# Mutating an antibody Fv against an Actinomycetes integrase

One arginine stands out at this site on the target, an integrase from Actinomycetes. It projects from a helix and meets both chains of the starting antibody Fv, while nearby leucines, acidic residues and the C-terminal tail face the heavy chain. Nothing here is measured: all structures and binding outcomes are computational predictions.

Target sequence: MREDAMTGRPQGMSREDLLTLPVAVDLETGNRALGLGRSKGYALAKRGQYPCKVLRLGNAYRVVTADLLELLGLAA

Starting Fv: VH: QITLKESGPTLVKPTQTLTLTCTFSGFSVDEPGKNPSWIRQPPGKALEWLALISGRDLKQNNPSLKSRLTVTKDTSKNQVVLTMTNMDPVDTATYYCARSENFWYFDYWGQGTLVTVSS VL: DIQMTQSPSSLSTSVGDRVTITCRASQGISKYLAWYQQKPGKAPKLLIYEASKLQSGVASRFSGSGSGTDFTFTISSLQPEDVATYFCQQDGDFPLTFGQGTKLEIK

Predicted starting complex, target first:
């Protein structure tokens, strides 16, 4: 069985990856950190139900990194 | 004083569902940065991390057991519940609840409960 | 998954001796490694976090070092109460994984 060779699929981010994020990230990065698919992440953000703080800047969403880390149980 | 206490059955039959409860004292399971977790240890073998739920309710499950594991939180009782389906004799282990603070290493552990899976 | 390999699997030595245990990660984990002590019939106790930081209330004879993939745990002068199994654990990435343990005994 060769499913292990497919470990490059999005499953979240390492602790080092998370701790090096800029203060705000795009929705794709937030989705990856939380293991959300693109469609589900967008729907949650649009409905104001994203699991951590999101800012809407024009037509874009920005995920607040400090709140993302807190959600994951990490210190900033 | 922080304490963690596992409760549930000590003997289950193969194919049954295991439900274990951890009761926490000295902190709230909803506190940001507090991360209740379940870890098991088969007799004479390495510890295996099962699941973590953050104070903000974000869940992480061991993918090798993901289809069998459910972790839920009952804030009103300050409890975290592990449910594990389709138990097998290889699942015989001491089951620990634990917590981490701000990171994913575990500073407090329960005493553990031995769950034996046999017919 | 990140595999953690400890060496040796068991060790028998004398009170007062320096004890060294190693842990190797299958891929880089920066300094995100913890060490635990587990006595028979008891839960693990955290000794060291972030490779080298001593947990509050832990005796200073315990120490750790390393970064990347290779980590070392040291007891500077073995005491009788240190008879236990010692485990490393990485918290650099999910799933969180533990070493297989090193059983420490006194001759």

Numbering runs sequentially along each chain and follows no antibody scheme. Binder residues are marked heavy or light. Each round mutates the parent sequence, meaning the best design so far.

## Round 1: heavy R56V

Heavy R56V makes for a far worse predicted binder. In CDR-H2, heavy Arg56 forms salt bridges with target Asp67 and Glu70, hydrogen bonds to the Pro51 backbone and rests against Leu71. Valine has neither the charge nor the reach for this, a likely cause, although the variant cannot be placed reliably on the target. Arginine stays.

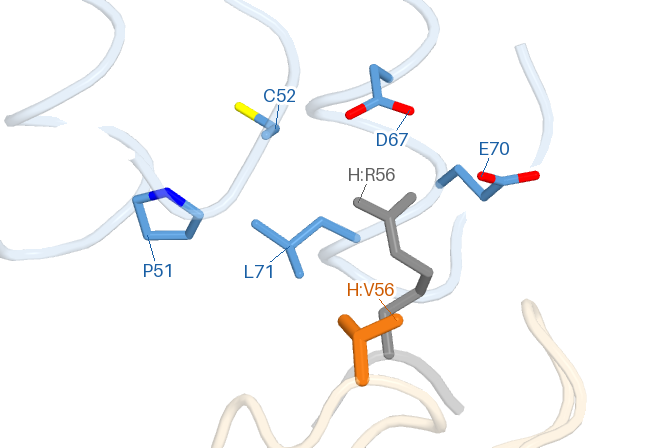
Heavy R56V laid onto the earlier pose near target Pro51, Asp67, Glu70 and Leu71, with the old side chain gray, the new one orange and target residues blue. In every panel, a dashed line is a polar contact in that particular model; the text goes by what most predictions agree on, which may be fewer bonds.

## Round 2: heavy F103Q and W104H

Following heavy F103Q and W104H, predicted binding is sharply reduced. Both original CDR-H3 rings lie against target Arg15. Heavy Phe103 also shares a backbone hydrogen bond with target Gly73, while heavy Trp104 touches target Leu74 and bonds to the Leu72 backbone. The variant has no trustworthy pose, and the loss cannot be assigned to either mutation alone. Both are dropped.

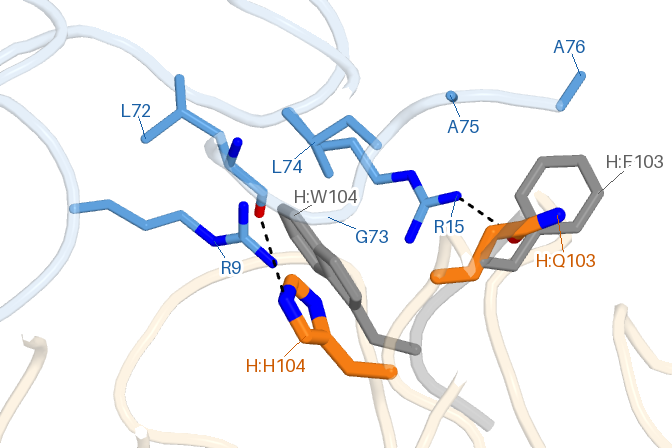
Heavy F103Q and W104H beside target Arg15, Leu72, Gly73 and Leu74.

## Round 3: light G92N

Relative to the parent sequence, light G92N is predicted to bind better. This CDR-L3 position keeps its backbone hydrogen bond with target Arg15, and asparagine adds a bond to the Glu16 backbone. Light Ser30 also comes into contact with target Glu16. The amide seems to use a polar partner that glycine cannot reach, and the mutation carries forward.

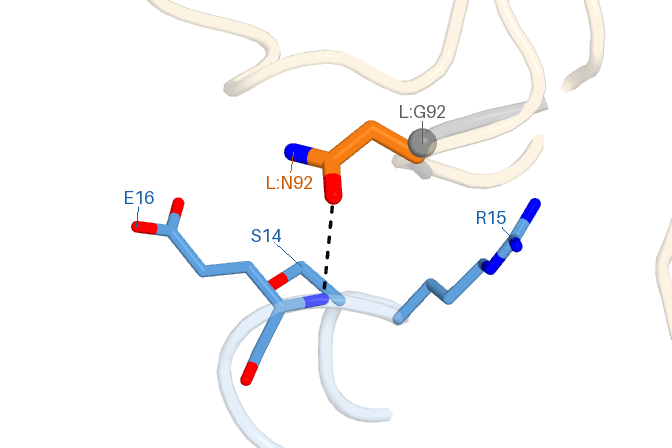
Light G92N beside target Ser14, Arg15 and Glu16.

## Round 4: heavy S54T and L58F

Together, heavy S54T and L58F make for a better predicted binder. Heavy Thr54 preserves serine's hydrogen bond to the target Leu71 backbone and adds contact with Leu72 and Gly73. Heavy Phe58 covers target Leu71 and Leu72, as leucine does, but also reaches Leu34. Fuller coverage of this hydrophobic patch by CDR-H2 plausibly explains the gain, though the two contributions are not separated. Both are kept.

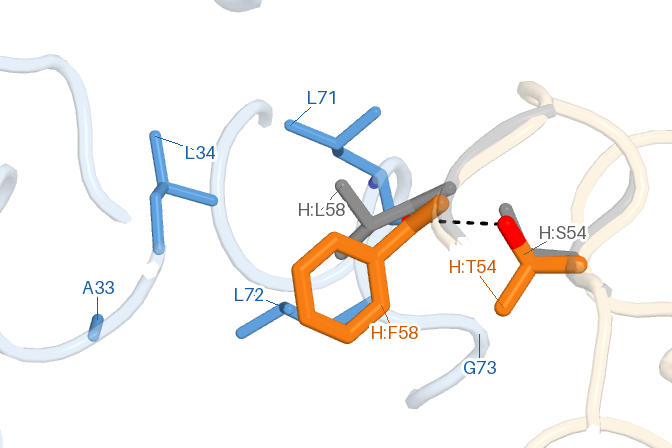
Heavy S54T and L58F with target Leu34, Leu71, Leu72 and Gly73.

## Round 5: heavy R56Y

With heavy R56Y, computed binding is reduced. Tyrosine lies against target Glu70 and Leu71 as the parent's arginine does, but the salt bridges to Asp67 and Glu70 disappear. Bulk apparently cannot replace positive charge beside this acidic pair, so the parent sequence stands.

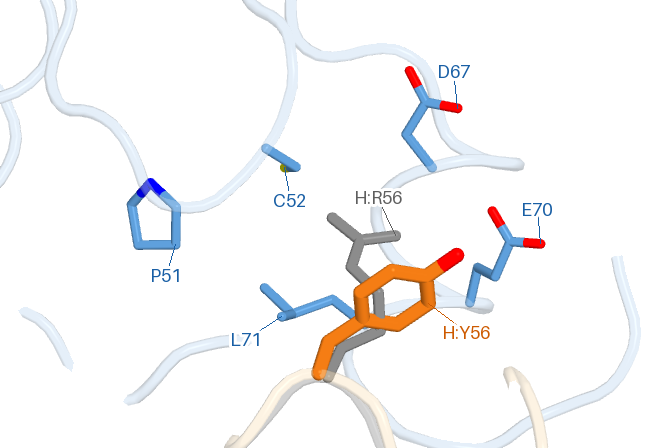
Heavy R56Y near target Asp67, Glu70 and Leu71.

## Round 6: heavy F58I

Compared with the parent sequence, heavy F58I is expected to bind worse. Isoleucine holds on to target Leu71 but loses Leu34 and Leu72, and light Asp93 slips away from target Ser14. Hydrophobicity alone seems insufficient, since the shorter, branched side chain does not span the leucines as the ring does. Phenylalanine remains.

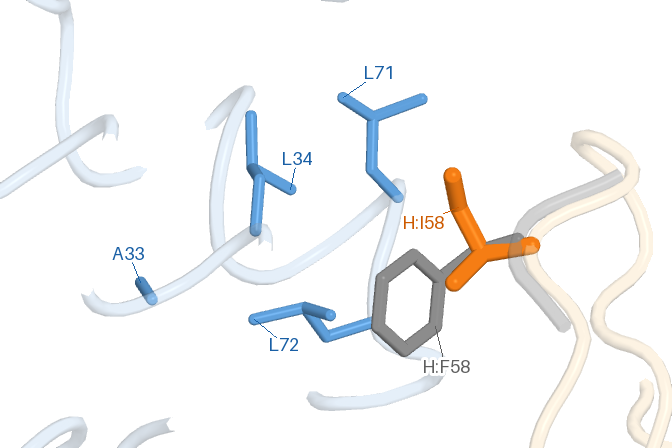
Heavy F58I facing target Leu34, Leu71 and Leu72.

## Round 7: light E50Q

Light E50Q gives a worse predicted binder. Light Glu50, in CDR-L2, forms a salt bridge with target Arg15, whereas glutamine hardly makes contact. Because the two side chains are nearly the same size, the comparison points to charge as the useful property. Glutamate is retained.

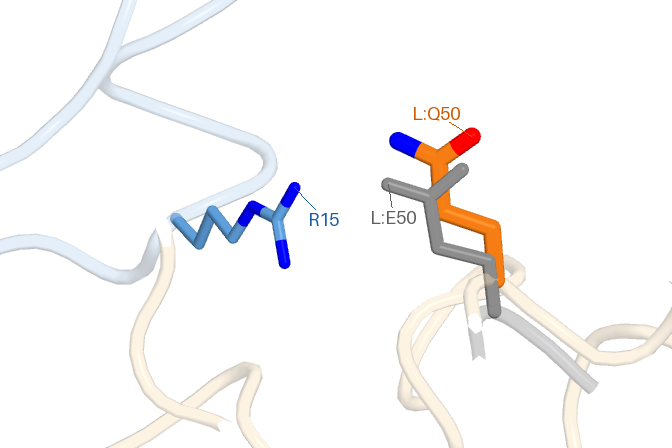
Light E50Q next to target Arg15.

## Round 8: heavy F103G

Following heavy F103G, predicted binding is enhanced. The ring's contact with target Arg15 goes, but the backbone hydrogen bond with Gly73 survives. Next door, heavy Asn102 trades its bond with the target Ala75 backbone for one to the Ala76 backbone, and light Asp93 loses its packing against target Ser14.

The contacts alone do not explain the gain. Glycine tolerates backbone angles that other residues resist, so it may let CDR-H3 settle more comfortably along the target's tail. It joins the parent sequence.

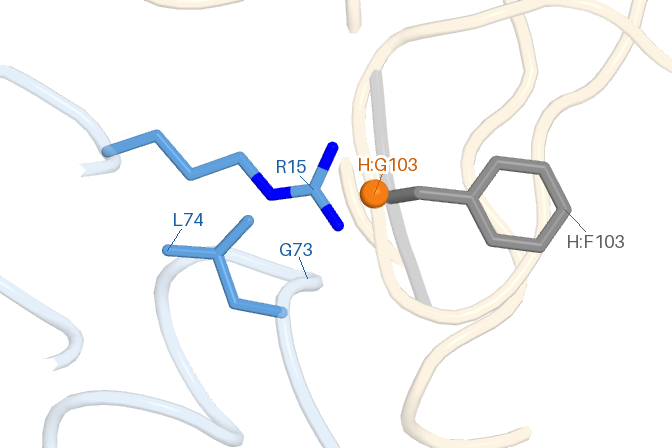
Heavy F103G with target Arg15, Gly73 and Leu74.

## Round 9: heavy P32A and light D93I

Relative to the parent sequence, heavy P32A with light D93I is predicted to bind about the same. In CDR-H1, alanine touches target Glu70 just as proline does. Light Ile93 lies against target Met13 and Ser14, where aspartate only grazes Ser14. The extra contact brings no net benefit, so either both positions are tolerant or the effects cancel. Neither mutation is adopted.

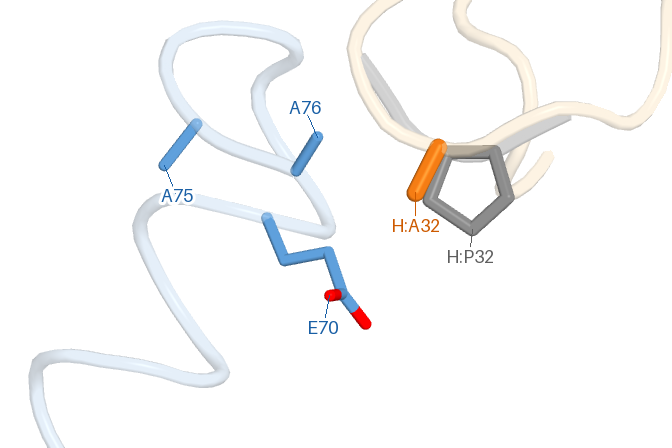
Heavy P32A near target Glu70, Ala75 and Ala76.

## Round 10: heavy R56I

Heavy R56I makes for a worse binder in the prediction. Isoleucine maintains contact with target Glu70 and Leu71 but cannot pair with the charges of Asp67 and Glu70. An aliphatic side chain thus appears to share tyrosine's shortcoming, and arginine stays.

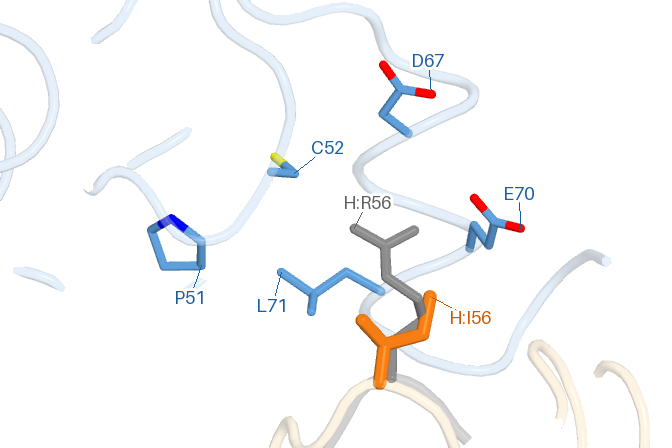
Heavy R56I beside target Asp67, Glu70 and Leu71.

## Round 11: heavy T54H

After heavy T54H, modelled binding is greatly reduced. Histidine still touches target Leu72 but gives up the Leu71 backbone bond and the Gly73 contact. The disturbance spreads: heavy Asn35 loses its hold on target Gly73, and heavy Arg56 its salt bridge to target Asp67.

New contacts from heavy Asn102 to target Gly73 and heavy Trp104 to target Leu18 do not compensate. The ring is probably too large for a position so close to the target backbone. Threonine is kept.

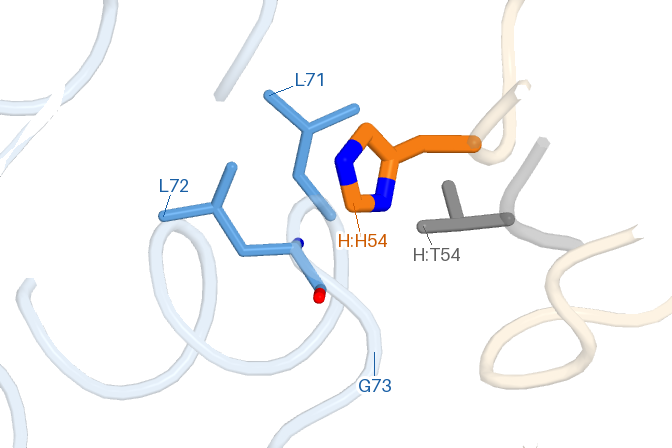
Heavy T54H against target Leu71, Leu72 and Gly73.

## Round 12: heavy R56D and F58V

Heavy R56D with F58V is expected to bind worse than the parent sequence. Heavy Asp56 loses the salt bridges and puts a negative charge near target Glu70. Heavy Val58 reaches target Leu71 but neither Leu34 nor Leu72, while heavy Thr54 gains packing against target Leu71. Repulsion and thinner hydrophobic coverage could both contribute, and neither mutation carries forward.

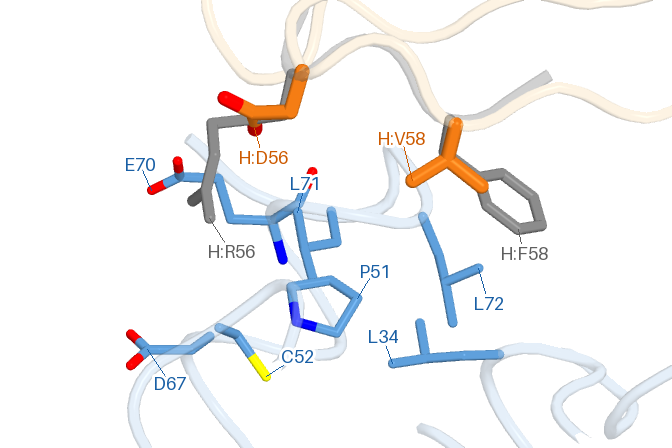
Heavy R56D and F58V with target Leu34, Asp67, Glu70, Leu71 and Leu72.

## Round 13: heavy G103Y

Heavy G103Y yields a worse predicted binder. The backbone bond with target Gly73 persists, and tyrosine adds no contact of its own. Heavy Asn102 switches from target Ala76 back to Ala75, the arrangement seen with phenylalanine. This supports the idea that a ring here holds the loop in a less favorable shape. Glycine remains.

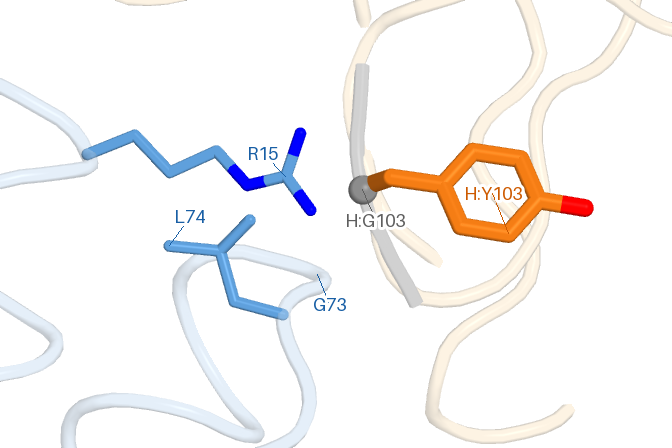
Heavy G103Y near target Arg15, Gly73 and Leu74.

## Round 14: light D91I

Following light D91I, predicted binding falls steeply. Light Asp91, in CDR-L3, sits against target Arg15 and forms a salt bridge with it, while isoleucine scarcely reaches it. Heavy Asn102 also loses its bond to target Ala76. Leaving an interfacial arginine short of a counter-charge is probably costly, and the penalty exceeds that of light E50Q, though this substitution is also more drastic. Aspartate stays.

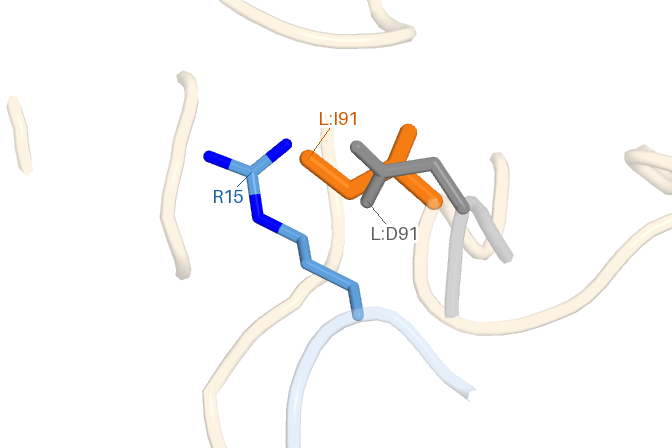
Light D91I beside target Arg15.

## Round 15: light E50D

Light E50D is predicted to bind about as well as the parent sequence. The shorter acid still forms the salt bridge with target Arg15. Elsewhere, heavy Arg56 gains a bond to the target Pro51 backbone and loses its packing against Glu70. Taken with light E50Q, this suggests that charge matters more than length here. The parent keeps glutamate.

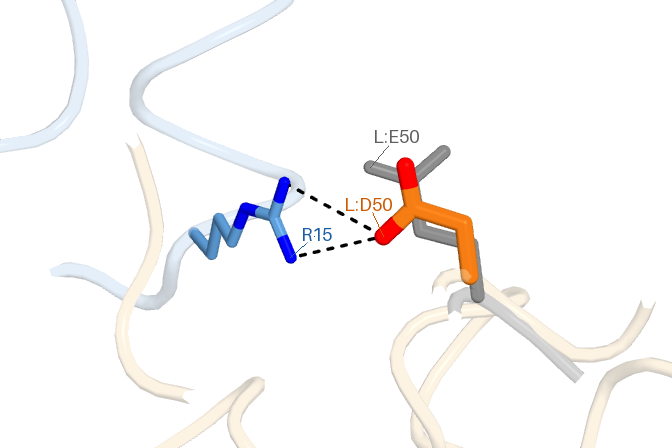
Light E50D facing target Arg15.

## Round 16: heavy R56Y and light Y32M

Heavy R56Y with light Y32M makes for a worse computed binder. Heavy Tyr56 hydrogen bonds to target Glu70, but the salt bridges are gone, and heavy Pro32 loses contact with that glutamate. In CDR-L1, methionine keeps the original tyrosine's contacts with target Arg15 and Glu16 but misses Leu19. Since heavy R56Y is unfavorable alone in round 5, the effect of light Y32M is unresolved. Both are discarded.

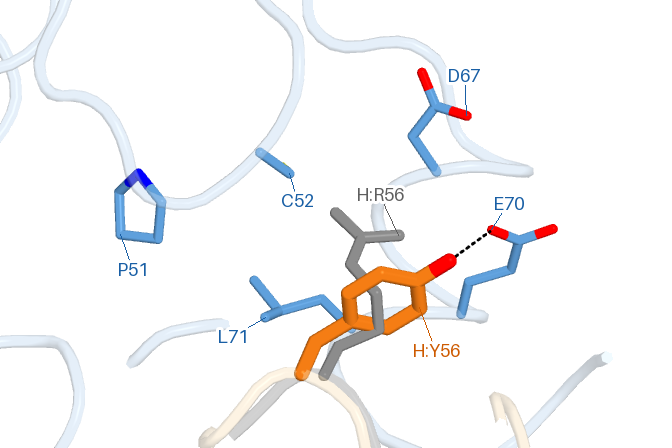
Heavy R56Y alongside target Asp67, Glu70 and Leu71.

## Round 17: light N92Q

Following light N92Q, predicted binding is essentially unaltered. Glutamine preserves the bonds to the target Arg15 and Glu16 backbones, adds a further hydrogen bond to Glu16 and touches Ser14. Light Asp93 also regains contact with that serine. The cost of ordering and desolvating a longer side chain may offset these additions, and asparagine is retained.

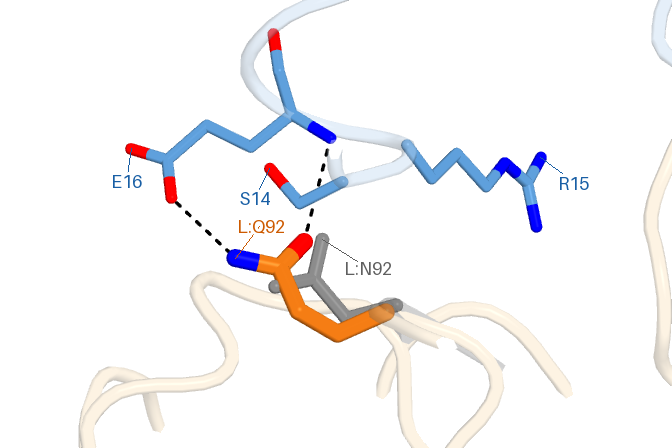
Light N92Q with target Ser14, Arg15 and Glu16.

## The final design

The best design is the one from round 8, which carries heavy S54T, L58F and F103G plus light G92N. It is predicted to bind far better than the start, and its interface is modelled with confidence.

Final Fv: VH: QITLKESGPTLVKPTQTLTLTCTFSGFSVDEPGKNPSWIRQPPGKALEWLALITGRDFKQNNPSLKSRLTVTKDTSKNQVVLTMTNMDPVDTATYYCARSENGWYFDYWGQGTLVTVSS VL: DIQMTQSPSSLSTSVGDRVTITCRASQGISKYLAWYQQKPGKAPKLLIYEASKLQSGVASRFSGSGSGTDFTFTISSLQPEDVATYFCQQDNDFPLTFGQGTKLEIK

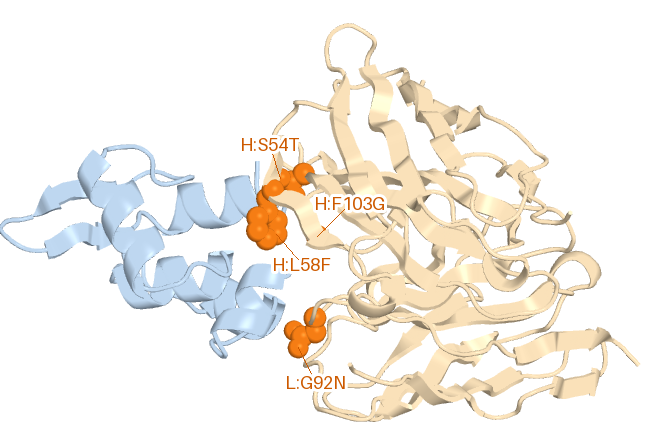
The whole final complex, with the target pale blue, the binder pale orange and the side chains that differ from the start as orange spheres.

## What this target wants from a binder

Around target Arg15, the predictions favor two acids: light Asp91 and either glutamate or aspartate at light 50. An amide at light 92, asparagine or glutamine, engages the neighboring target backbone. Heavy Trp104 and light Tyr32 flank the arginine and are reasonable to keep, although neither is tested alone.

Along the helix leading into the target's tail, they favor heavy Arg56 opposite target Asp67 and Glu70, and a broad aromatic ring at heavy 58 across target Leu34, Leu71 and Leu72. A small hydroxyl side chain such as threonine suits heavy 54, and glycine suits heavy 103, where the backbone makes the bond.

The predictions argue against neutralizing either acid, removing the positive charge at heavy 56, shrinking heavy 58, or placing a ring at heavy 54 or 103. Further contacts around target Met13 and Ser14 bring no clear predicted gain, so charge pairing and close fit come first.